Q: The target is an Agenet domain-containing protein from Mesangiospermae.

Target sequence: MGGLDFFTKGMEVEVCSDDVGFRGAWFTATVLRSNLKQKKICVEYKTLVASEKDTRPLREFVNMANLRPIPPREIKRSFESSDEVDAYHNDGWWEGVVVKVLDSSRYSVYFRSGKEQIEFEESQLRIHREWVNGFWVPPMKEEEETVEKVEKKEELPQSQQQQQEKKMMKKKQVIGNFS

Starting minibinder: MTKDEQVQSIAQRFFDNLIDHRRAKRRGNTAEAEASRAQMDVLKAEAREFADDPDLSPQAKTDVELVLDAQ

Predicted starting complex, target first:
């Protein structure tokens, strides 16, 4: 985990929750400000909203321990059976394991949280990484860093289909949303 | 328990252990990695007893194959 000065206003981050229904998922947000005395960061979520009727982005103070930077984006990847991935679903990145390669761009992924298999496009998947003491595990390759260019500001995994189906997920356990 | 239900249980437990194994390997926890691998091997052997069983549903047959083909 980086120091308190690491998470500055305007920085894109991922936030995890201790809530049972959201455990194991990371949600994209932007840092609004920090409270250094309390070791909390105020964030604004990119897709989670305040309520079904209030579509303004959700804002909350979170513990620094529940924040991490955005993981690096791989340029080119393919996944194999048994690979550990994060899948973009229900406005968040959920840890799962690839159980079958369906074709060149589609995969079946198993999630412990729902005890079910869901199909995803390659664009909805990424290598599962953990942010530990300021380092990614597994570590980034130098080649991946040098190819990351200035991307569009709305650069996110392809998740528009999932977002259109779900506008707000914070109050519901996301495990049951797979069925 | 039906055969389909037995296979479903085996597959779910197998993939839960696979997730634990990958996590343990990533974190350098050798004891957990060995324990989860051992459980995966047991579950794979159980799944193998259902290989080619004509009474399984198509989904259960697929689950057996996924377990047997997994690393």
């Amino acid at each position: 985990m980086g120091g308190l000065d690491f998470f500055t206003k305007g920085m894109e981050v991922e936030v995890c929750s201790d809530d049972v229904g959201f455990r194991g998922a990371w949600f994209t947000a932007t840092v609004l400000r920090s409270n250094l005395k309390q070791k909390k960061i105020c964030v604004e979520y990119k897709t989670l909203v305040a309520s079904e009727k209030d579509t303004r982005p959700l804002r909350e103070f979170v513990n620094m321990a529940n924040l991490r930077p955005i993981p690096p984006r791989e340029i080119k990847r393919s996944f194999e059976s048994s690979d550990e991935v994060d899948a973009y679903h229900n406005d968040g990145w959920w840890e799962g394991v690839v159980v079958k390669v369906l074709d060149s761009s589609r995969y079946s992924v198993y999630f412990r949280s729902g005890k079910e298999q869901i199909e995803f496009e390659e664009s909805q998947l990424r290598i599962h990484r953990e942010w530990v003491n300021g380092f990614w595990v597994p570590p980034m390759k130098e080649e991946e860093e040098t190819v990351e260019k200035v991307e569009k500001k709305e650069e996110l995994p392809q998740s528009q289909q999932q977002q259109q189906e779900k506008k707000m997920m914070k109050k519901k356990q996301v495990i049951g949303n797979f069925s | 328990m039906t055969k389909d239900e037995q296979v479903q249980s085996i597959a779910q437990r197998f993939f839960d252990n696979l997730i634990d194994h990958r996590r343990a390997k990533r974190r350098g926890n050798t004891a957990e990695a060995e324990a989860s691998r051992a459980q995966m091997d047991v579950l794979k052997a159980e799944a193998r007893e259902f290989a080619d069983d004509p009474d399984l549903s198509p989904q259960a047959k697929t689950d057996v194959e996924l377990v047997l083909d997994a690393q």

A: All structures and binding changes discussed here are computational predictions, not experimental observations.

Q: I'm thinking about D20→G + R26→H. Binder D20 forms a salt bridge with target R112, while binder R26 pairs with target E84, E95 and E130, hydrogen-bonds to H128 and rests on V137. Worth it?

A: Probably not; binding is predicted to fall sharply. No reliable bound arrangement emerges. Losing charge pairs is a plausible cause, and glycine may loosen helix 1, but the effects can't be separated. The starting design remains the reference.

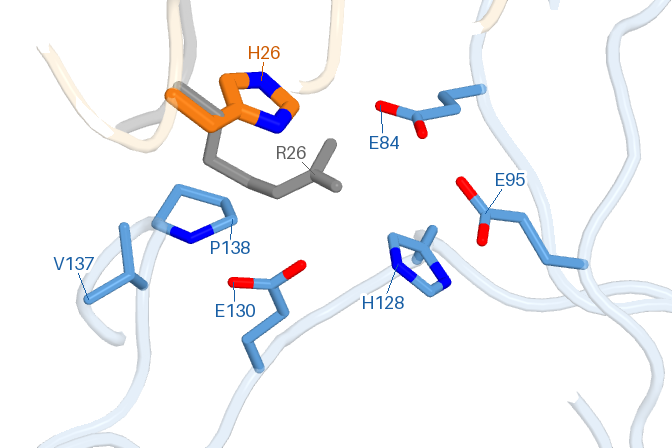
R26→H overlaid on the reference pose near target E84, E95, H128 and E130, with the old side chain gray, the new one orange and target residues blue. In every panel, a dashed line is a polar contact in that particular model; a bond that most other predictions lack is treated as absent in the text.

Q: Binder L18 lies against target S82 and V97, and binder L66, in helix 3, against target V99 and K100. Is L18→A + L66→I something I'd regret ordering?

A: Probably; predicted binding gets much worse, and the binder's placement becomes uncertain. Alanine may leave a gap and isoleucine may fit differently, though neither mutation can be blamed individually.

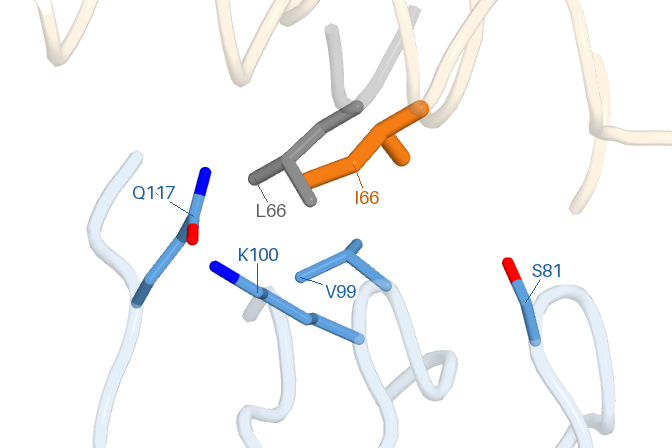
L66→I beside target V99 and K100.

Q: In helix 3, binder D63 hydrogen-bonds to target Q117. Does D63→H make the binder stickier?

A: No, it is predicted to be less sticky. Histidine only grazes Q117, which suggests that its bulkier ring can't reproduce aspartate's hydrogen-bond geometry.

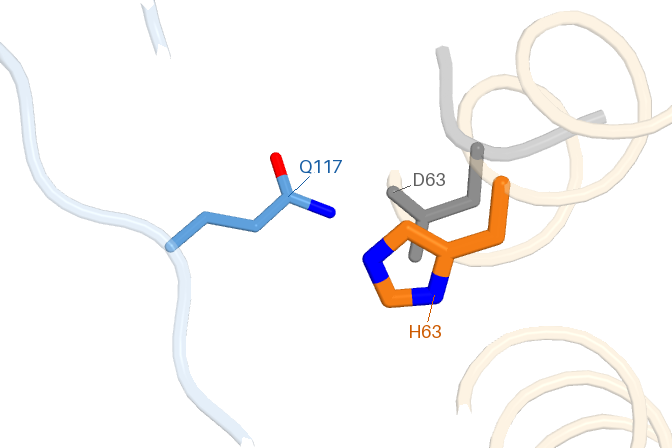
D63→H beside target Q117.

Q: L18→E + D20→V replaces the binder's leucine against target S82 and V97 and its aspartate paired with target R112. Is it fair to say this outperforms the reference?

A: No, it is predicted to underperform badly. There is no dependable complex to inspect, but a charge beside nonpolar V97 and the removal of R112's acidic partner could each be costly.

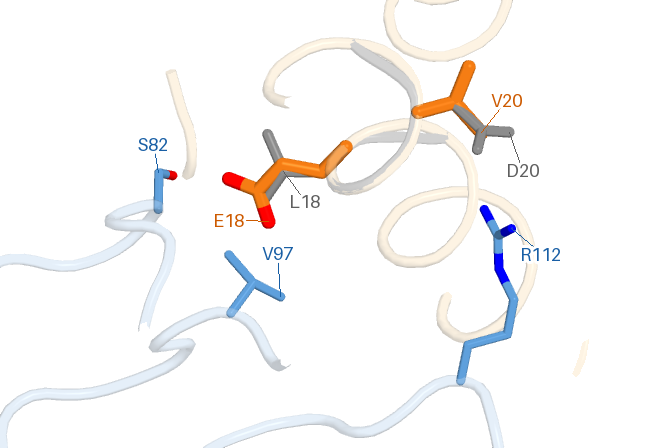
L18→E + D20→V overlaid on the reference pose near target S82, V97 and R112.

Q: Binder Q12, in helix 1, touches target K115 and hydrogen-bonds to its backbone. How does Q12→N alter the interaction?

A: The predicted interaction is enhanced. N12 instead sits against target Y110 and hydrogen-bonds to it through the binder's backbone. The shorter side chain may let the helix settle more comfortably beside that ring. This design becomes the reference.

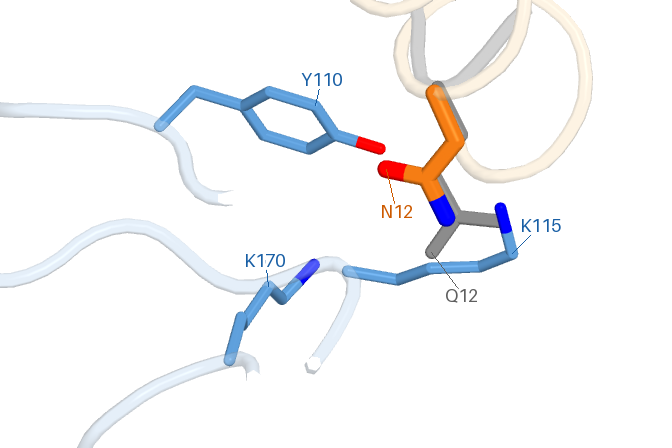
Q12→N with target Y110 and K115.

Q: In helix 1, binder D4 has no lasting target contact, while L18 meets target S82 and V97. What's D4→N + L18→I likely to do to binding?

A: Likely enhance it, according to the prediction. N4 still has no stable partner, and I18 keeps S82 but loses V97, so the contacts don't explain the gain or show which mutation supplies it. Both join N12 in the reference.

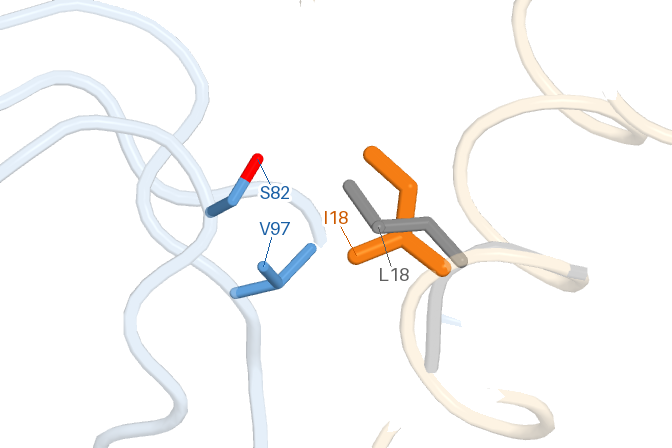
L18→I near target S82 and V97, with the earlier binder overlaid on the new pose.

Q: Binder R27, in helix 1, forms a salt bridge with target E130. Is R27→Y worth making?

A: Probably, yes. A gain in binding is predicted. Tyrosine hydrogen-bonds to E130 and lies against it and target V132 and V137, so it seems to suit a patch mixing polar and nonpolar groups. Meanwhile, binder R22 gains a salt bridge with target D83, and binder R23 loses both its pairing with target E95 and its closeness to the like-charged target R112. Y27 is carried into the reference.

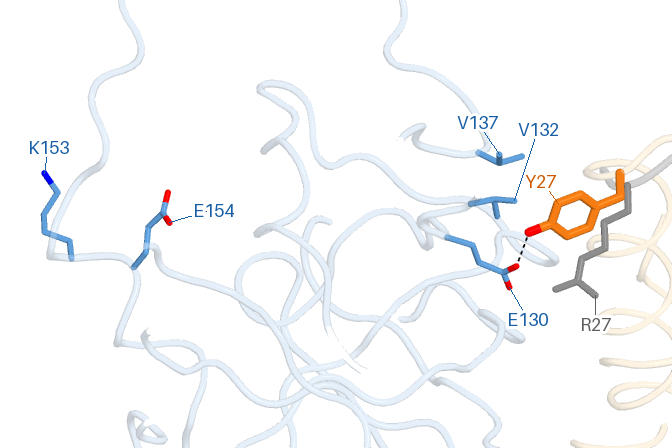
R27→Y with target E130, V132 and V137.

Q: Binder I19, in helix 1, nestles against target V97, Y110 and R112. Would I regret I19→L?

A: Not really; predicted binding is about unchanged. Leucine keeps V97 and R112 and trades Y110 for target E84 and E95. Binder R26 gains packing against target E130, while binder Y27 loses target V137. These exchanges may roughly cancel. The reference keeps I19.

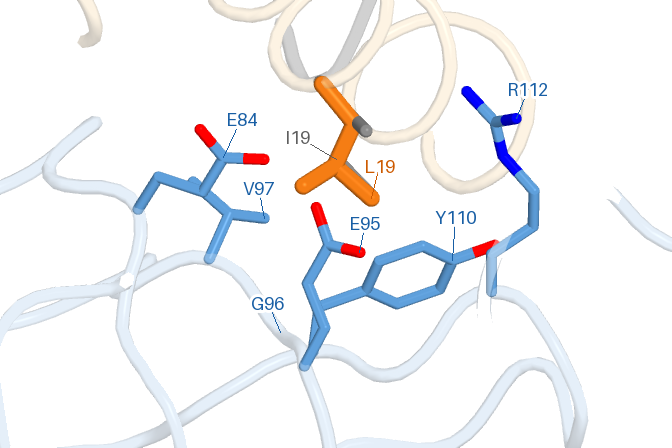
I19→L among target E84, E95, V97, Y110 and R112.

Q: Binder D16, in helix 1, touches and hydrogen-bonds to target Y110 and R112, and forms salt bridges with R112 and K115. Is the binder stickier with D16→Q?

A: No, far less sticky in the prediction. Glutamine retains the Y110 contacts but has no charge for the salt bridges. The binder shifts, and its I18, D20 and R22 lose their links to target S82, R112 and D83, respectively. Binder R23 regains target E95 but also crowds the positive R112. The negative charge at 16 probably helps hold the whole helix in place.

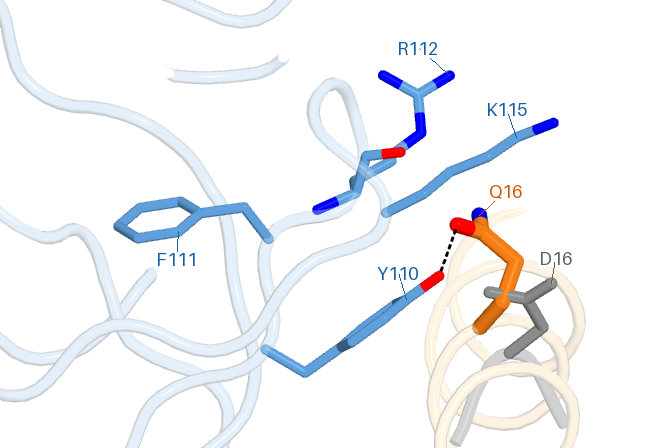
D16→Q with target Y110, R112 and K115.

Q: Binder R22, in helix 1, hydrogen-bonds to the backbone of target S82, pairs with D83 and leans on E84. Would R22→K outperform the reference?

A: No, predicted performance is on par. Lysine keeps the hydrogen bond and touches S82 and E84 without pairing with D83, so that salt bridge appears to add little. The reference keeps R22.

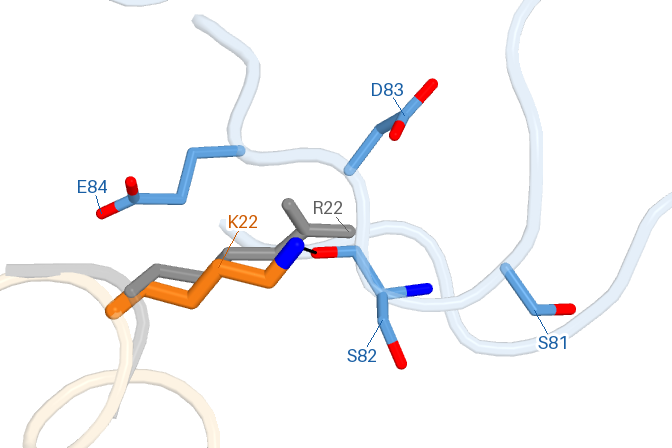
R22→K beside target S82, D83 and E84.

Q: Binder R26 now pairs with target E84 and E130 and touches V137; binder Q59, in helix 3, just brushes target Q117. How does R26→A + Q59→D change the interaction?

A: The modelled interaction is greatly diminished. A26 touches E130 and V137 but forms no salt bridges. D59 pairs with target K100, which binder T62 also now contacts. The pose moves, and binder I19, R22 and Y27 lose contacts with target Y110, D83 and V137, respectively. Losing the arginine may release the helix, although D59 could also pull the binder out of position.

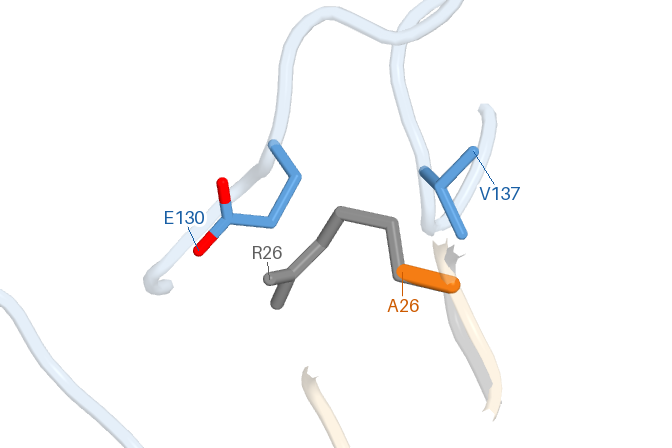
R26→A near target E130 and V137, with the earlier binder overlaid on the new pose.

Q: Next to that same arginine, binder Y27 hydrogen-bonds to target E130 and covers V132 and V137. What's R26→M + Y27→L likely to do?

A: It is expected to weaken binding greatly. M26 meets target V137 and P138, and L27 only skims V132 and V137. Binder R23 picks up target E84, E95 and H128, while binder I19 loses target Y110. Purely nonpolar side chains seem a poor match for this partly acidic patch, though each mutation's share is unknown.

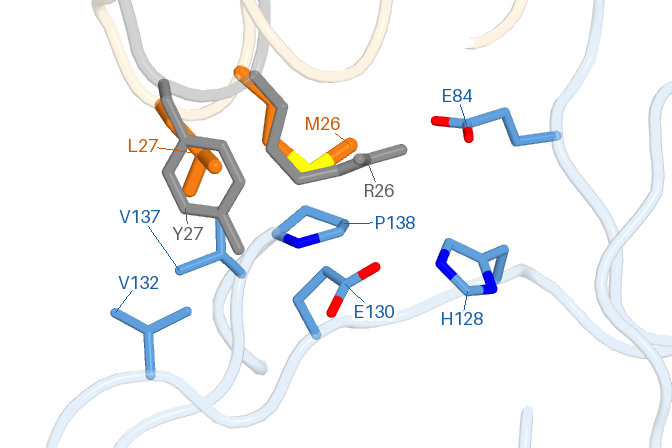
R26→M + Y27→L with target E84, E130, V132, V137 and P138.

Q: What about I19→K, where the binder's isoleucine rests on target V97, Y110 and R112? Worth trying?

A: Probably not; a large drop in binding is predicted, with no trustworthy placement of the binder. Since leucine is tolerated, the likely problem is putting a positive charge against nonpolar surface and next to R112.

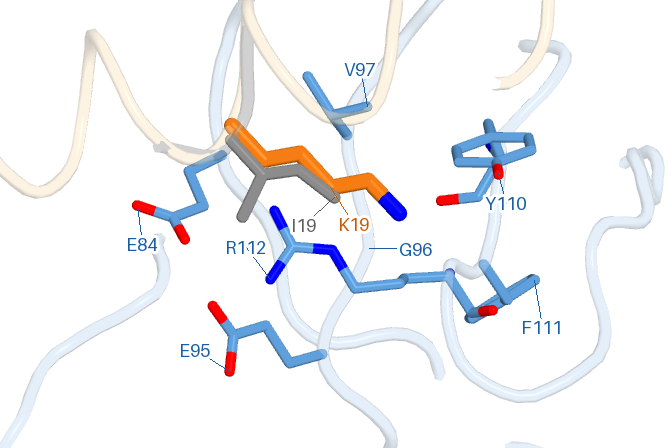
I19→K overlaid on the reference pose near target V97, Y110 and R112.

Q: Binder R26 holds target E84, E130 and V137, and binder L66 sits on target V99 and K100. Would I regret ordering R26→W + L66→Y?

A: Probably; computed binding is much worse. W26 spreads over target H128, E130, V137 and P138 without salt bridges. Y66 touches target S81 and V99 and hydrogen-bonds to S82. Binder R23 and T62 gain target E95 and K100, respectively, but binder I19 loses target Y110 and R112, and binder R22 loses target D83. The larger rings may disturb neighboring contacts while failing to replace arginine's charge; either mutation could contribute.

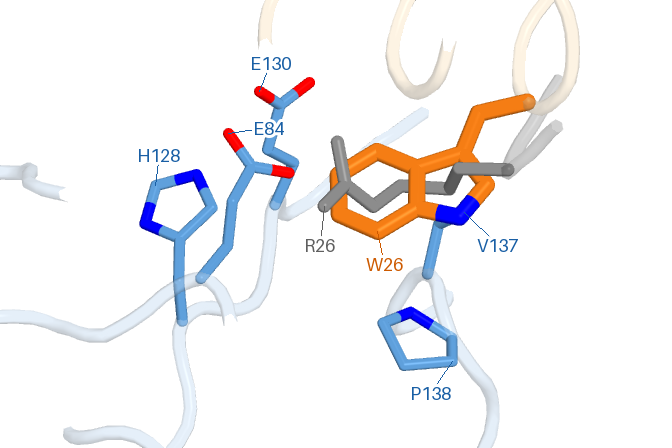
R26→W among target E84, H128, E130, V137 and P138.

Q: Back at binder R22, with its contacts to target S82, D83 and E84, does R22→N make the binder stickier?

A: No, it is predicted to be about equally sticky. Asparagine keeps the S82 backbone hydrogen bond and the E84 contact. The D83 bridge goes, as does binder N12's hydrogen bond to target Y110. As with lysine, the retained contacts seem sufficient. The reference is unchanged.

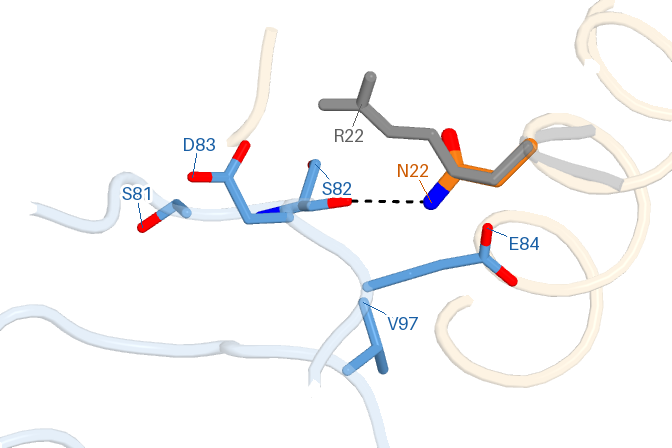
R22→N beside target S82, D83 and E84.

Q: Which design comes out best overall?

A: The one carrying D4→N + Q12→N + L18→I + R27→Y. It is predicted to bind far better than the start, and its interface is modelled with confidence.

Final sequence: MTKNEQVQSIANRFFDNIIDHRRAKRYGNTAEAEASRAQMDVLKAEAREFADDPDLSPQAKTDVELVLDAQ

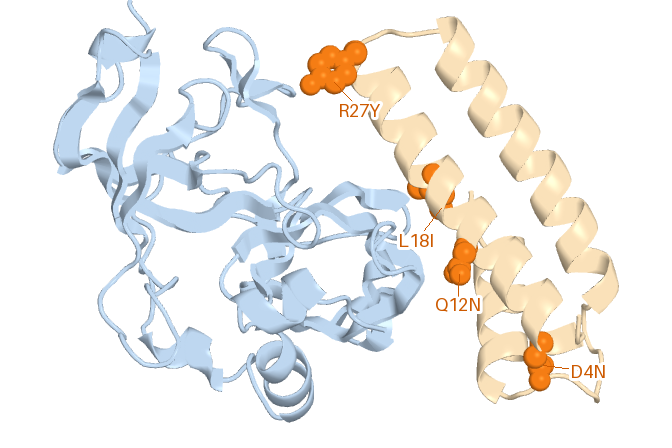
The final complex, with the target pale blue, the binder pale orange and the side chains that differ from the start as orange spheres.

Q: What does this target want from a binder?

A: The predictions favor a helix 1 with an acidic stretch, a nonpolar core and a basic end. Binder D16 faces target R112 and K115, and D20 adds to the pairing with R112; the evidence is most direct for D16. Binder F15 and I19 cover target V97, V99 and Y110, with leucine also acceptable at 19. Binder R26 pairs with target E84 and E130. Every design replacing it fares much worse, although each carries another mutation too.

Around these, the predictions favor asparagine at binder position 12, tyrosine at 27 for both hydrogen bonding and packing, and aspartate at 63 for target Q117. Position 22 accepts arginine, lysine or asparagine, all of which reach the target's S82 backbone. Keeping isoleucine or leucine at 18 and leucine at 66 looks prudent, though that rests on paired mutations.

They argue against neutralizing binder position 16, putting lysine at 19 or histidine at 63, and giving up the charges at 20 and 26, even in exchange for more nonpolar contact.